Side-chain edits in a minibinder against ribosome-binding factor A

The target was ribosome-binding factor A from Alphaproteobacteria, a protein that assists maturation of the small ribosomal subunit. Its site lay across two helical stretches and a loop, with hydrophobic side chains bordered by acids and lysines. All structures and binding effects described here were computed, and none was measured.

Target sequence: MPVLKLYKDKNIDCKIDLVLIEDYLIKIMNAELNAKFENCQIIWITTEIFKSEYKIYGELLLRKNENRTNLIKNNFLNKIGKKLSKSFSTNIRLRSFSIKDELINAAQIKLGEDDDR

Starting binder, 78 residues: MTQEEYEQEIERLAEELEELGATDDASDMRFGLQWVLNGDPVALELFKFLSGDFDDPEVKAIFDRAVEVLERLKAVLS

This is the structural model for those sequences.
Amino acid sequence: MPVLKLYKDKNIDCKIDLVLIEDYLIKIMNAELNAKFENCQIIWITTEIFKSEYKIYGELLLRKNENRTNLIKNNFLNKIGKKLSKSFSTNIRLRSFSIKDELINAAQIKLGEDDDR
Amino acid sequence: MTQEEYEQEIERLAEELEELGATDDASDMRFGLQWVLNGDPVALELFKFLSGDFDDPEVKAIFDRAVEVLERLKAVLS
Repeated sequence: MPVLKLYKDKNIDCKIDLVLIEDYLIKIMNAELNAKFENCQIIWITTEIFKSEYKIYGELLLRKNENRTNLIKNNFLNKIGKKLSKSFSTNIRLRSFSIKDELINAAQIKLGEDDDR
Repeated sequence: MTQEEYEQEIERLAEELEELGATDDASDMRFGLQWVLNGDPVALELFKFLSGDFDDPEVKAIFDRAVEVLERLKAVLS
């Protein structure tokens, strides 16, 4: 973590290369959330968003971190929200969820990696 | 021009943005400087993305000037 999931309506296109937007988002996660680059993940989900003025909806999943205040998180969400809204010319809604470590279980599986015994 | 003089010009431009109330834009300008100083290979392209269409022509003009300064700084650093 952090993991940023971005649900985008299928009819909304970005004028800018998505790779540049992803690089921007990861850099701001590093600078403002103190996240390491290797821990940041951006996921785009193209779908249909009905009867909402917010044609992009985002969820930011974080580990709970005492040094990461609500002010820090709100400033981050507002900053990236403004850039995403301009980049896609649409309204955006963002939420963050800070998850206690005891509620998180994880596995990482790398295909074709050989484990030393 | 020296690297320090280019850095000072970017800071002056960021201060102009703050005087206009464009605090988030000033923060982005300072990040763009750090990306160039760190040798990030996409720093200029990303900064040009940040200097895209602005509603305020004064803010846009300041970012267009910053692009010119950062281009020169990158040339000096290479």

Initially, the binder's second helix set Phe31 against target Ile28 and Ala31, Trp35 against Lys27, and Asp24 and Asp28 against other lysines. Its third helix laid Glu45, Leu46, Phe49 and Leu50 across target Ile16, Leu20, Ile21 and Tyr24. Each step edited the working design, the best binder so far, and was compared with it. Edits were carried forward only where stated.

The first step, Asp40→Phe/Asp55→Phe, lowered computed binding. In the binder's loops, Asp40 had formed a salt bridge with target Lys27, despite lying near the like-charged Asp23, and Asp55 had grazed Lys86. Phenylalanine cannot pair with a charge, a possible cause, but the variant had no reliable pose to inspect.

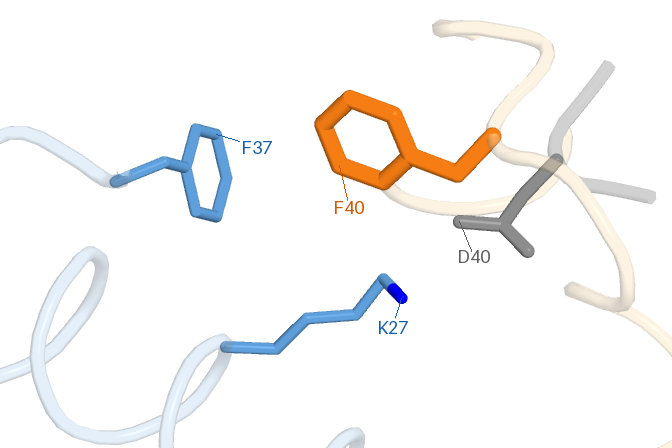
Asp40→Phe near target Lys27 and Phe37, with the old side chain gray, the new one orange and target residues blue. Dashes in these pictures mark polar contacts in a single prediction; only those that persist from model to model count as bonds in the text.

Computed binding also went down with Asp28→Pro/Glu45→Lys/Leu46→Pro. Binder Asp28 had paired with target Lys79 and Lys83, Glu45 had touched Leu20, and Leu46 had rested on Leu20, Tyr24 and Lys27. No dependable pose emerged, and the prolines may have disrupted both contacting helices.

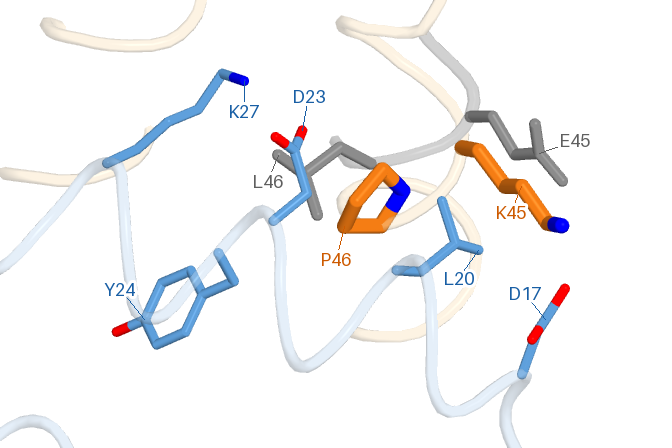
Leu46→Pro/Glu45→Lys laid onto the earlier pose, near target Asp17, Leu20, Tyr24 and Lys27.

Glu45→Ala left computed binding about level. Alanine scarcely reached target Leu20, suggesting that the glutamate's packing there had contributed little.

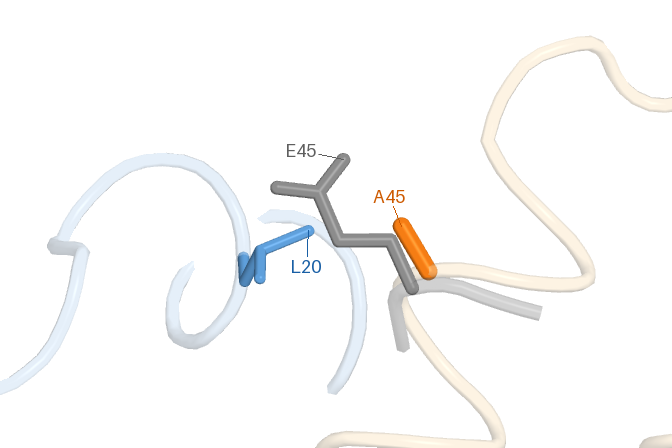
Glu45→Ala beside target Leu20.

With Phe31→Tyr, computed binding went up, and the edit was kept. The ring still covered target Ile28 and Ala31, but now also packed against Glu32 and hydrogen-bonded to it. Binder Asp24 gained a backbone hydrogen bond with target Lys79. Tyrosine appeared to suit a hydrophobic patch with an acid at its edge.

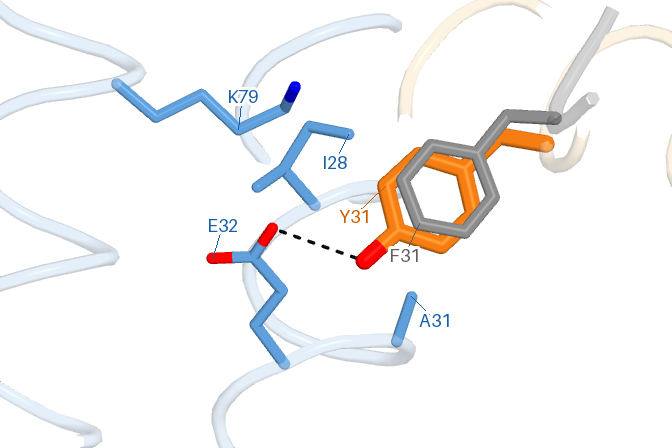
Phe31→Tyr with target Ile28, Ala31, Glu32 and Lys79.

Tyr31→Asn/Leu46→Phe sent computed binding sharply down, and the binder could not be placed with confidence. Asparagine probably covered target Ile28 and Ala31 poorly, while phenylalanine may have crowded Tyr24 and Lys27. The two effects could not be separated.

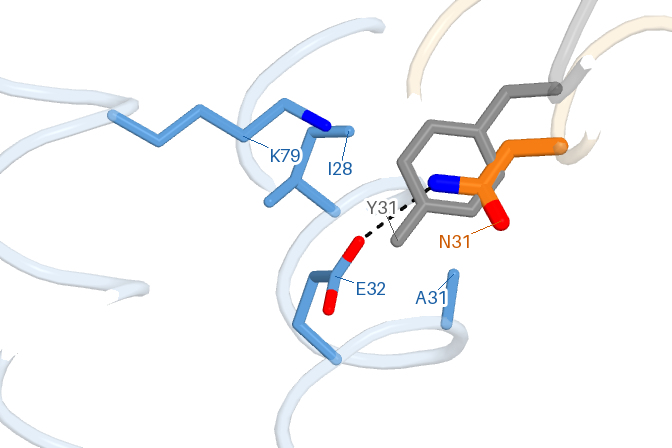
Tyr31→Asn near target Ile28, Ala31 and Glu32.

The next step, Phe49→Trp/Asp53→Leu, raised computed binding, and both edits entered the working design. Tryptophan retained the contacts with target Ile16 and Ile21, reached Tyr24 and hydrogen-bonded to Ser87, as its larger ring and NH group allow. Where Asp53 had brushed target Lys86, leucine packed against Lys83 and Lys86, whose long carbon chains offer nonpolar surface. Either edit could have driven the gain, which came despite binder Asp24 losing its salt bridge with target Lys82.

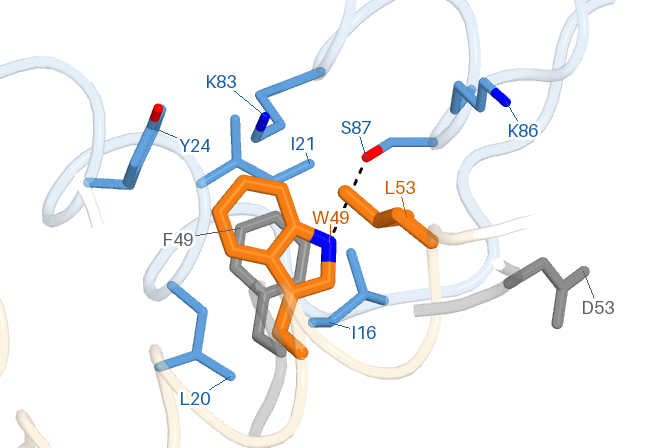
Phe49→Trp/Asp53→Leu among target Ile16, Ile21, Tyr24, Lys83, Lys86 and Ser87.

Computed binding fell steeply with Asp24→Asn/Trp35→Phe/Asp40→Gly. The original residues had contacted target Lys79, Ile28 and Lys27. The variant lacked a trustworthy pose, but two of its edits changed partners of Lys27, which may have left that region poorly held.

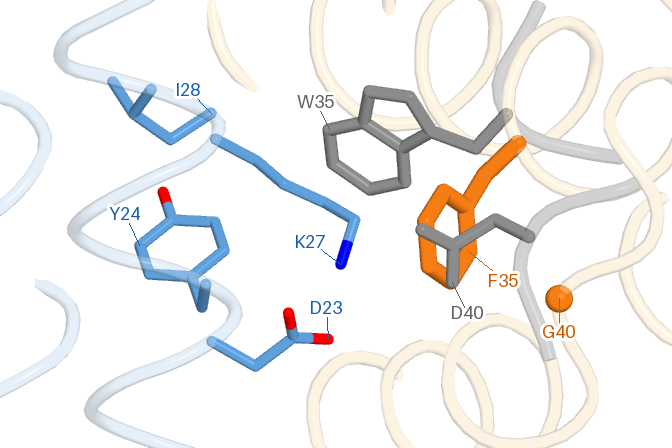
Trp35→Phe/Asp40→Gly near target Asp23, Tyr24, Lys27 and Ile28.

Asp40→Glu/Leu46→Ala/Leu50→Val brought computed binding down. Glutamate touched target Lys27 without the former salt bridge, and alanine only skimmed the Leu20 and Tyr24 surface that leucine had covered. Valine still met Tyr24 and Lys83, so the first two edits seemed the likelier causes.

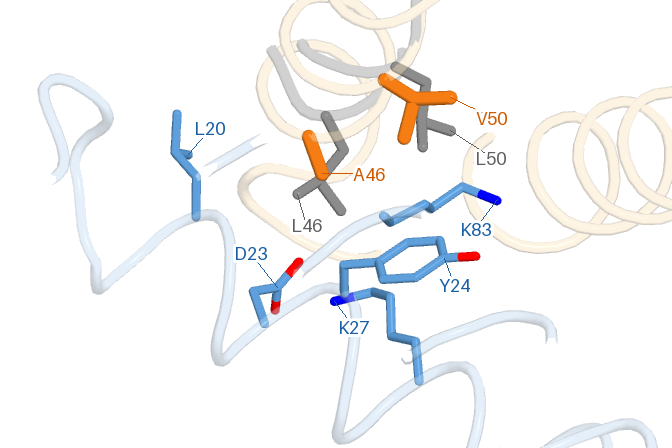
Leu46→Ala/Leu50→Val facing target Leu20, Asp23, Tyr24, Lys27 and Lys83.

A large drop in computed binding followed Ser27→Lys/Leu46→Asp/Leu50→Trp, and no pose was convincing. Judging from the earlier structure, the edits put a positive charge near target Lys79, an acid on the nonpolar surface beside Asp23, and a bulky ring against Tyr24 and Lys83. Any of these could have interfered.

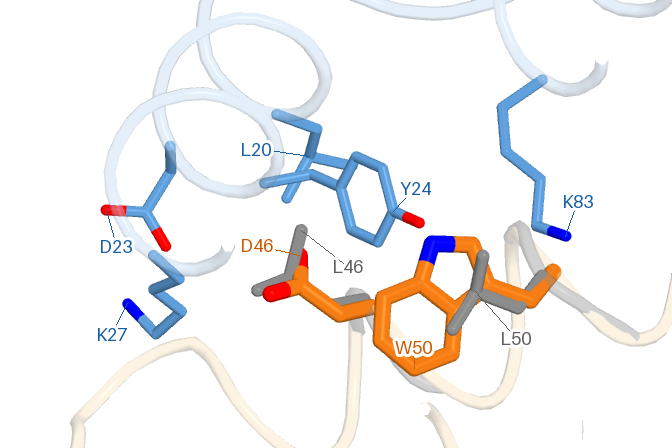
Leu46→Asp/Leu50→Trp laid onto the earlier pose, near target Leu20, Asp23, Tyr24 and Lys83.

Trp35→Phe on its own drove computed binding far down. Phenylalanine still touched target Lys27 and picked up Phe37, but lost Ile28. Aromatic character was apparently insufficient without tryptophan's breadth, and this edit may explain much of the earlier loss when it accompanied the changes at 24 and 40.

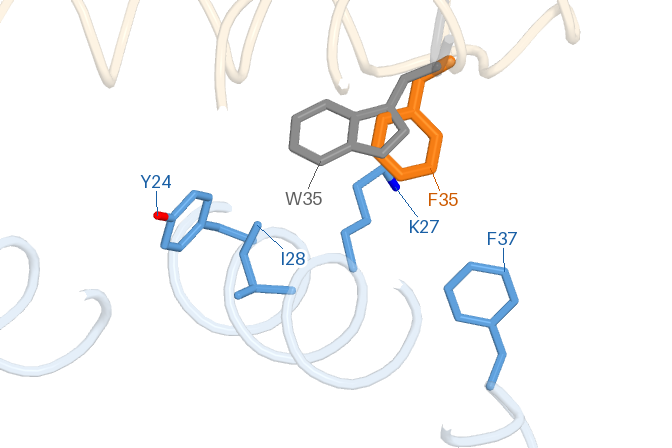
Trp35→Phe with target Tyr24, Lys27, Ile28 and Phe37.

With Tyr31→Asp/Leu46→Met/Leu53→Asp, computed binding went down greatly. Asp31 formed a salt bridge with target Lys79 but abandoned Ile28, Ala31 and Glu32, while Asp53 kept only Lys86. Methionine preserved leucine's contacts and added Asp23, which pointed to the packing lost at 31 and 53 as the more probable cause.

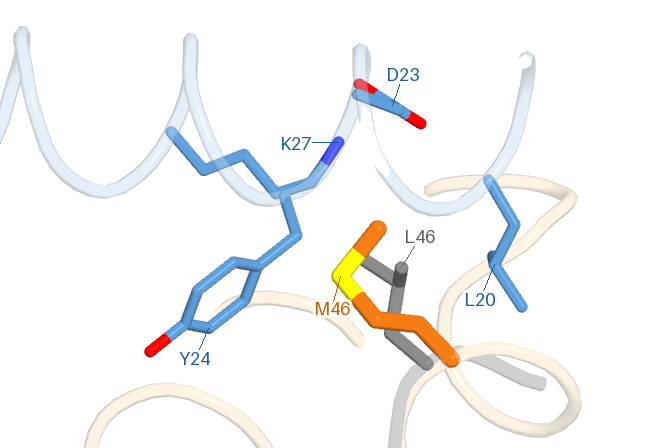
Leu46→Met against target Leu20, Asp23, Tyr24 and Lys27.

Trp35→Glu likewise cut computed binding heavily. Glutamate made a salt bridge with target Lys27 but lost Ile28, and binder Tyr31 parted from target Glu32. A complementary charge seemed a poor substitute for the broad ring.

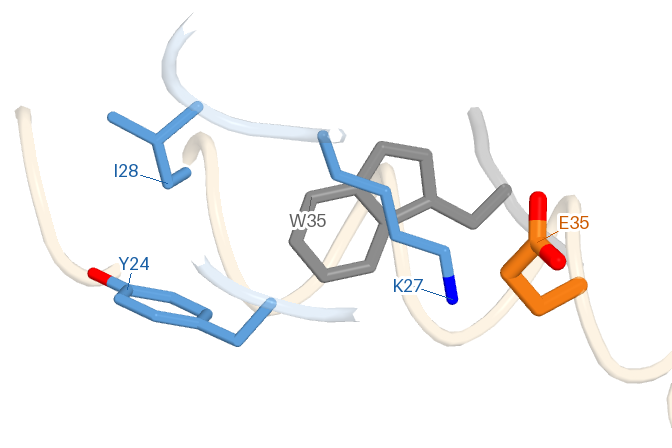
Trp35→Glu with target Tyr24, Lys27 and Ile28.

Computed binding rose with Val42→Met/Glu45→Arg/Leu46→Ile, and all three third-helix edits were carried forward. Valine had hardly reached the target, whereas the longer methionine lay against Leu20 and Asp23. Arginine exchanged the Leu20 contact for a salt bridge with target Asp17, and isoleucine added Asp23 to leucine's contacts. Fuller packing and the new charge pair may both have helped, although no edit was tested alone.

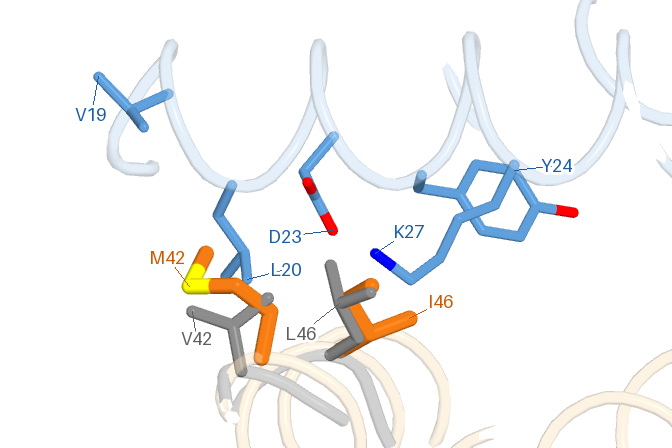
Leu46→Ile/Val42→Met with target Val19, Leu20, Asp23, Tyr24 and Lys27.

Ile46→His/Asp55→Glu reduced computed binding. Histidine kept isoleucine's partners and even hydrogen-bonded to target Asp23, but glutamate lost the salt bridge that Asp55 by then made with Lys86. That loss, or the cost of burying a polar ring, could have outweighed the new bond.

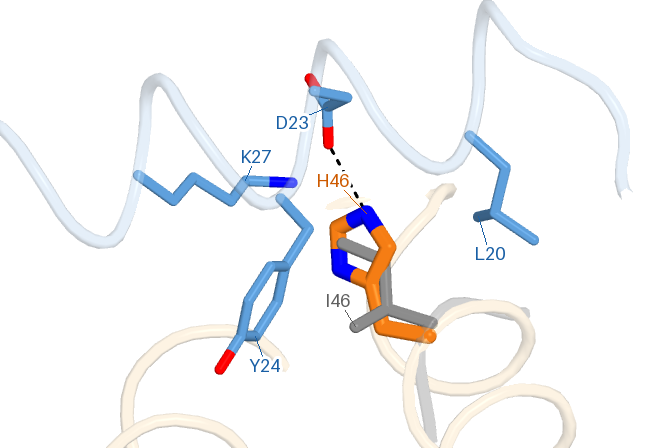
Ile46→His with target Leu20, Asp23, Tyr24 and Lys27.

Leu50→Ile made no appreciable difference to computed binding, and leucine stayed. Both isomers packed against target Tyr24 and Lys83, suggesting some tolerance for how the side chain branched.

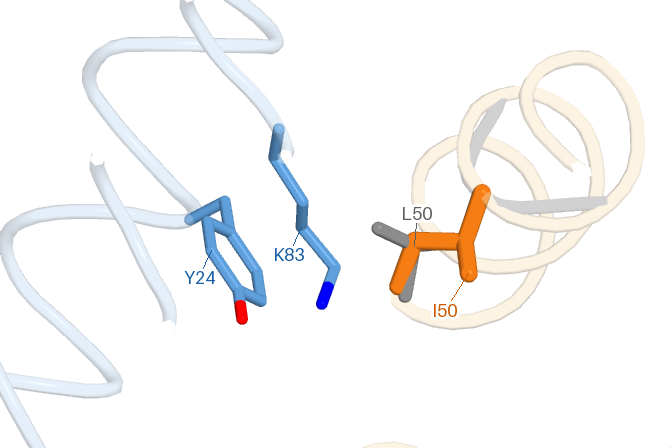
Leu50→Ile beside target Tyr24 and Lys83.

After Asp24→Ile/Tyr31→Phe, computed binding went down. Isoleucine still touched target Lys79, though without a complementary charge. Phenylalanine kept the packing on Ile28, Ala31 and Glu32 but could not hydrogen-bond to the acid. This agreed with the earlier gain from tyrosine, although the edit at 24 may have contributed.

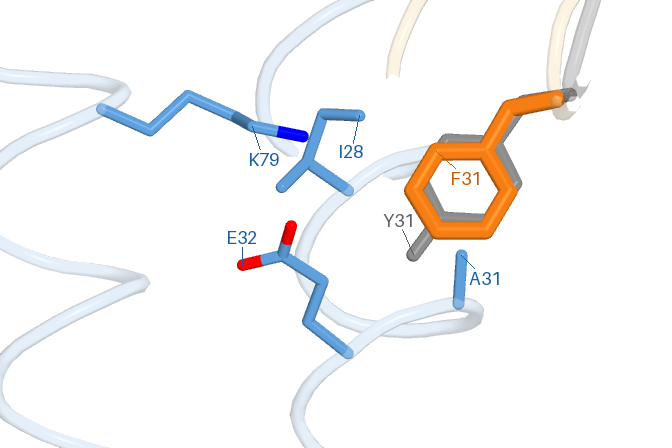
Tyr31→Phe with target Ile28, Ala31, Glu32 and Lys79.

Asp24→Leu/Asp28→Lys produced a steep fall in computed binding and left the pose uncertain. Binder Asp28 had hydrogen-bonded to target Tyr24 and paired with Lys79, which Asp24 also touched. Removing both acids and adding a positive charge probably turned attraction to the target's lysines into repulsion.

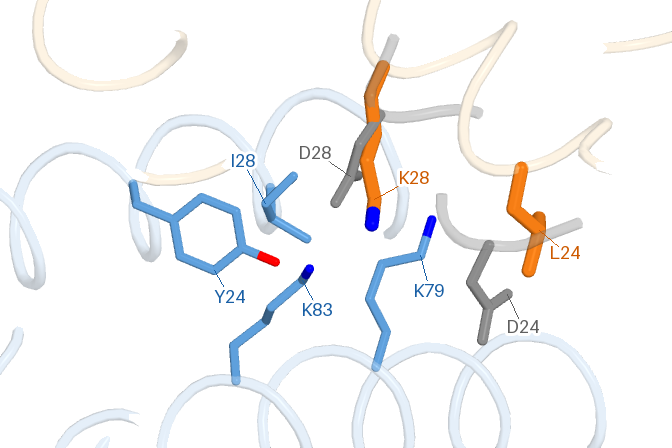
Asp28→Lys/Asp24→Leu near target Tyr24, Ile28, Lys79 and Lys83.

Leu33→Val/Val76→Ser moved computed binding up, and both edits were retained. Neither position, in the binder's second and fourth helices, touched the target consistently before or after. Binder Asp40 gained packing on target Lys27 and Trp49 lost contact with Lys83, but these shifts did not explain the result.

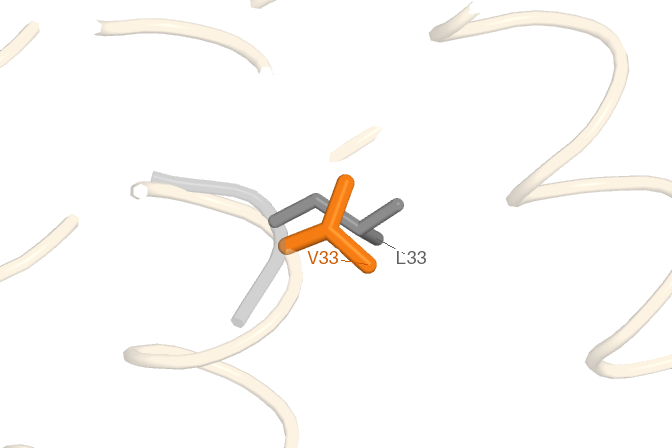
Leu33→Val, with no target residue close enough to be drawn.

This design was the best overall, with a confidently modelled interface and computed binding far above that of the start. It carried Phe31→Tyr/Leu33→Val/Val42→Met/Glu45→Arg/Leu46→Ile/Phe49→Trp/Asp53→Leu/Val76→Ser.

Final binder: MTQEEYEQEIERLAEELEELGATDDASDMRYGVQWVLNGDPMALRIFKWLSGLFDDPEVKAIFDRAVEVLERLKASLS

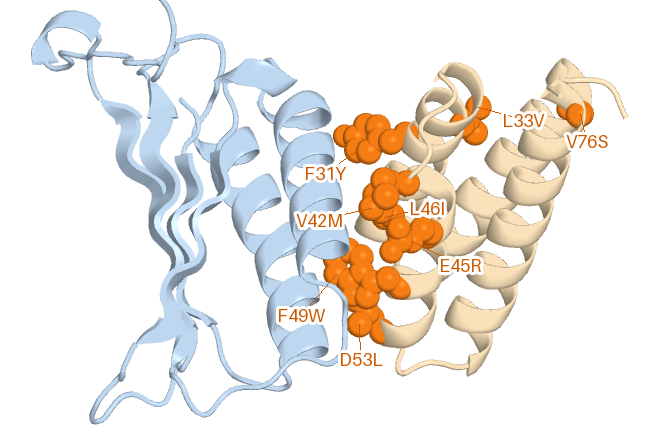
The final complex, with the target pale blue, the binder pale orange and side chains that differ from the start as orange spheres.

For this target, the predictions favored broad packing with polar partners at its edges. The clearest preferences, each tested alone, were tryptophan at binder position 35, over target Lys27 and Ile28, and tyrosine at 31, covering Ile28 and Ala31 while bonding to Glu32. Leucine and isoleucine served about equally at 50. Combined edits supported tryptophan at 49, reaching target Tyr24 and Ser87, methionine at 42 and isoleucine at 46 over Leu20, and leucine at 53 along Lys83 and Lys86.

Around this core, the favored design placed arginine at 45 opposite target Asp17 and kept aspartates at 24, 25, 28, 40 and 55 facing the target's lysines. The predictions argued against shrinking the rings at 31 and 35 or trading them for salt bridges. Less directly, they discouraged small or polar residues at 46, prolines in the contacting helices and positive charge facing target Lys79.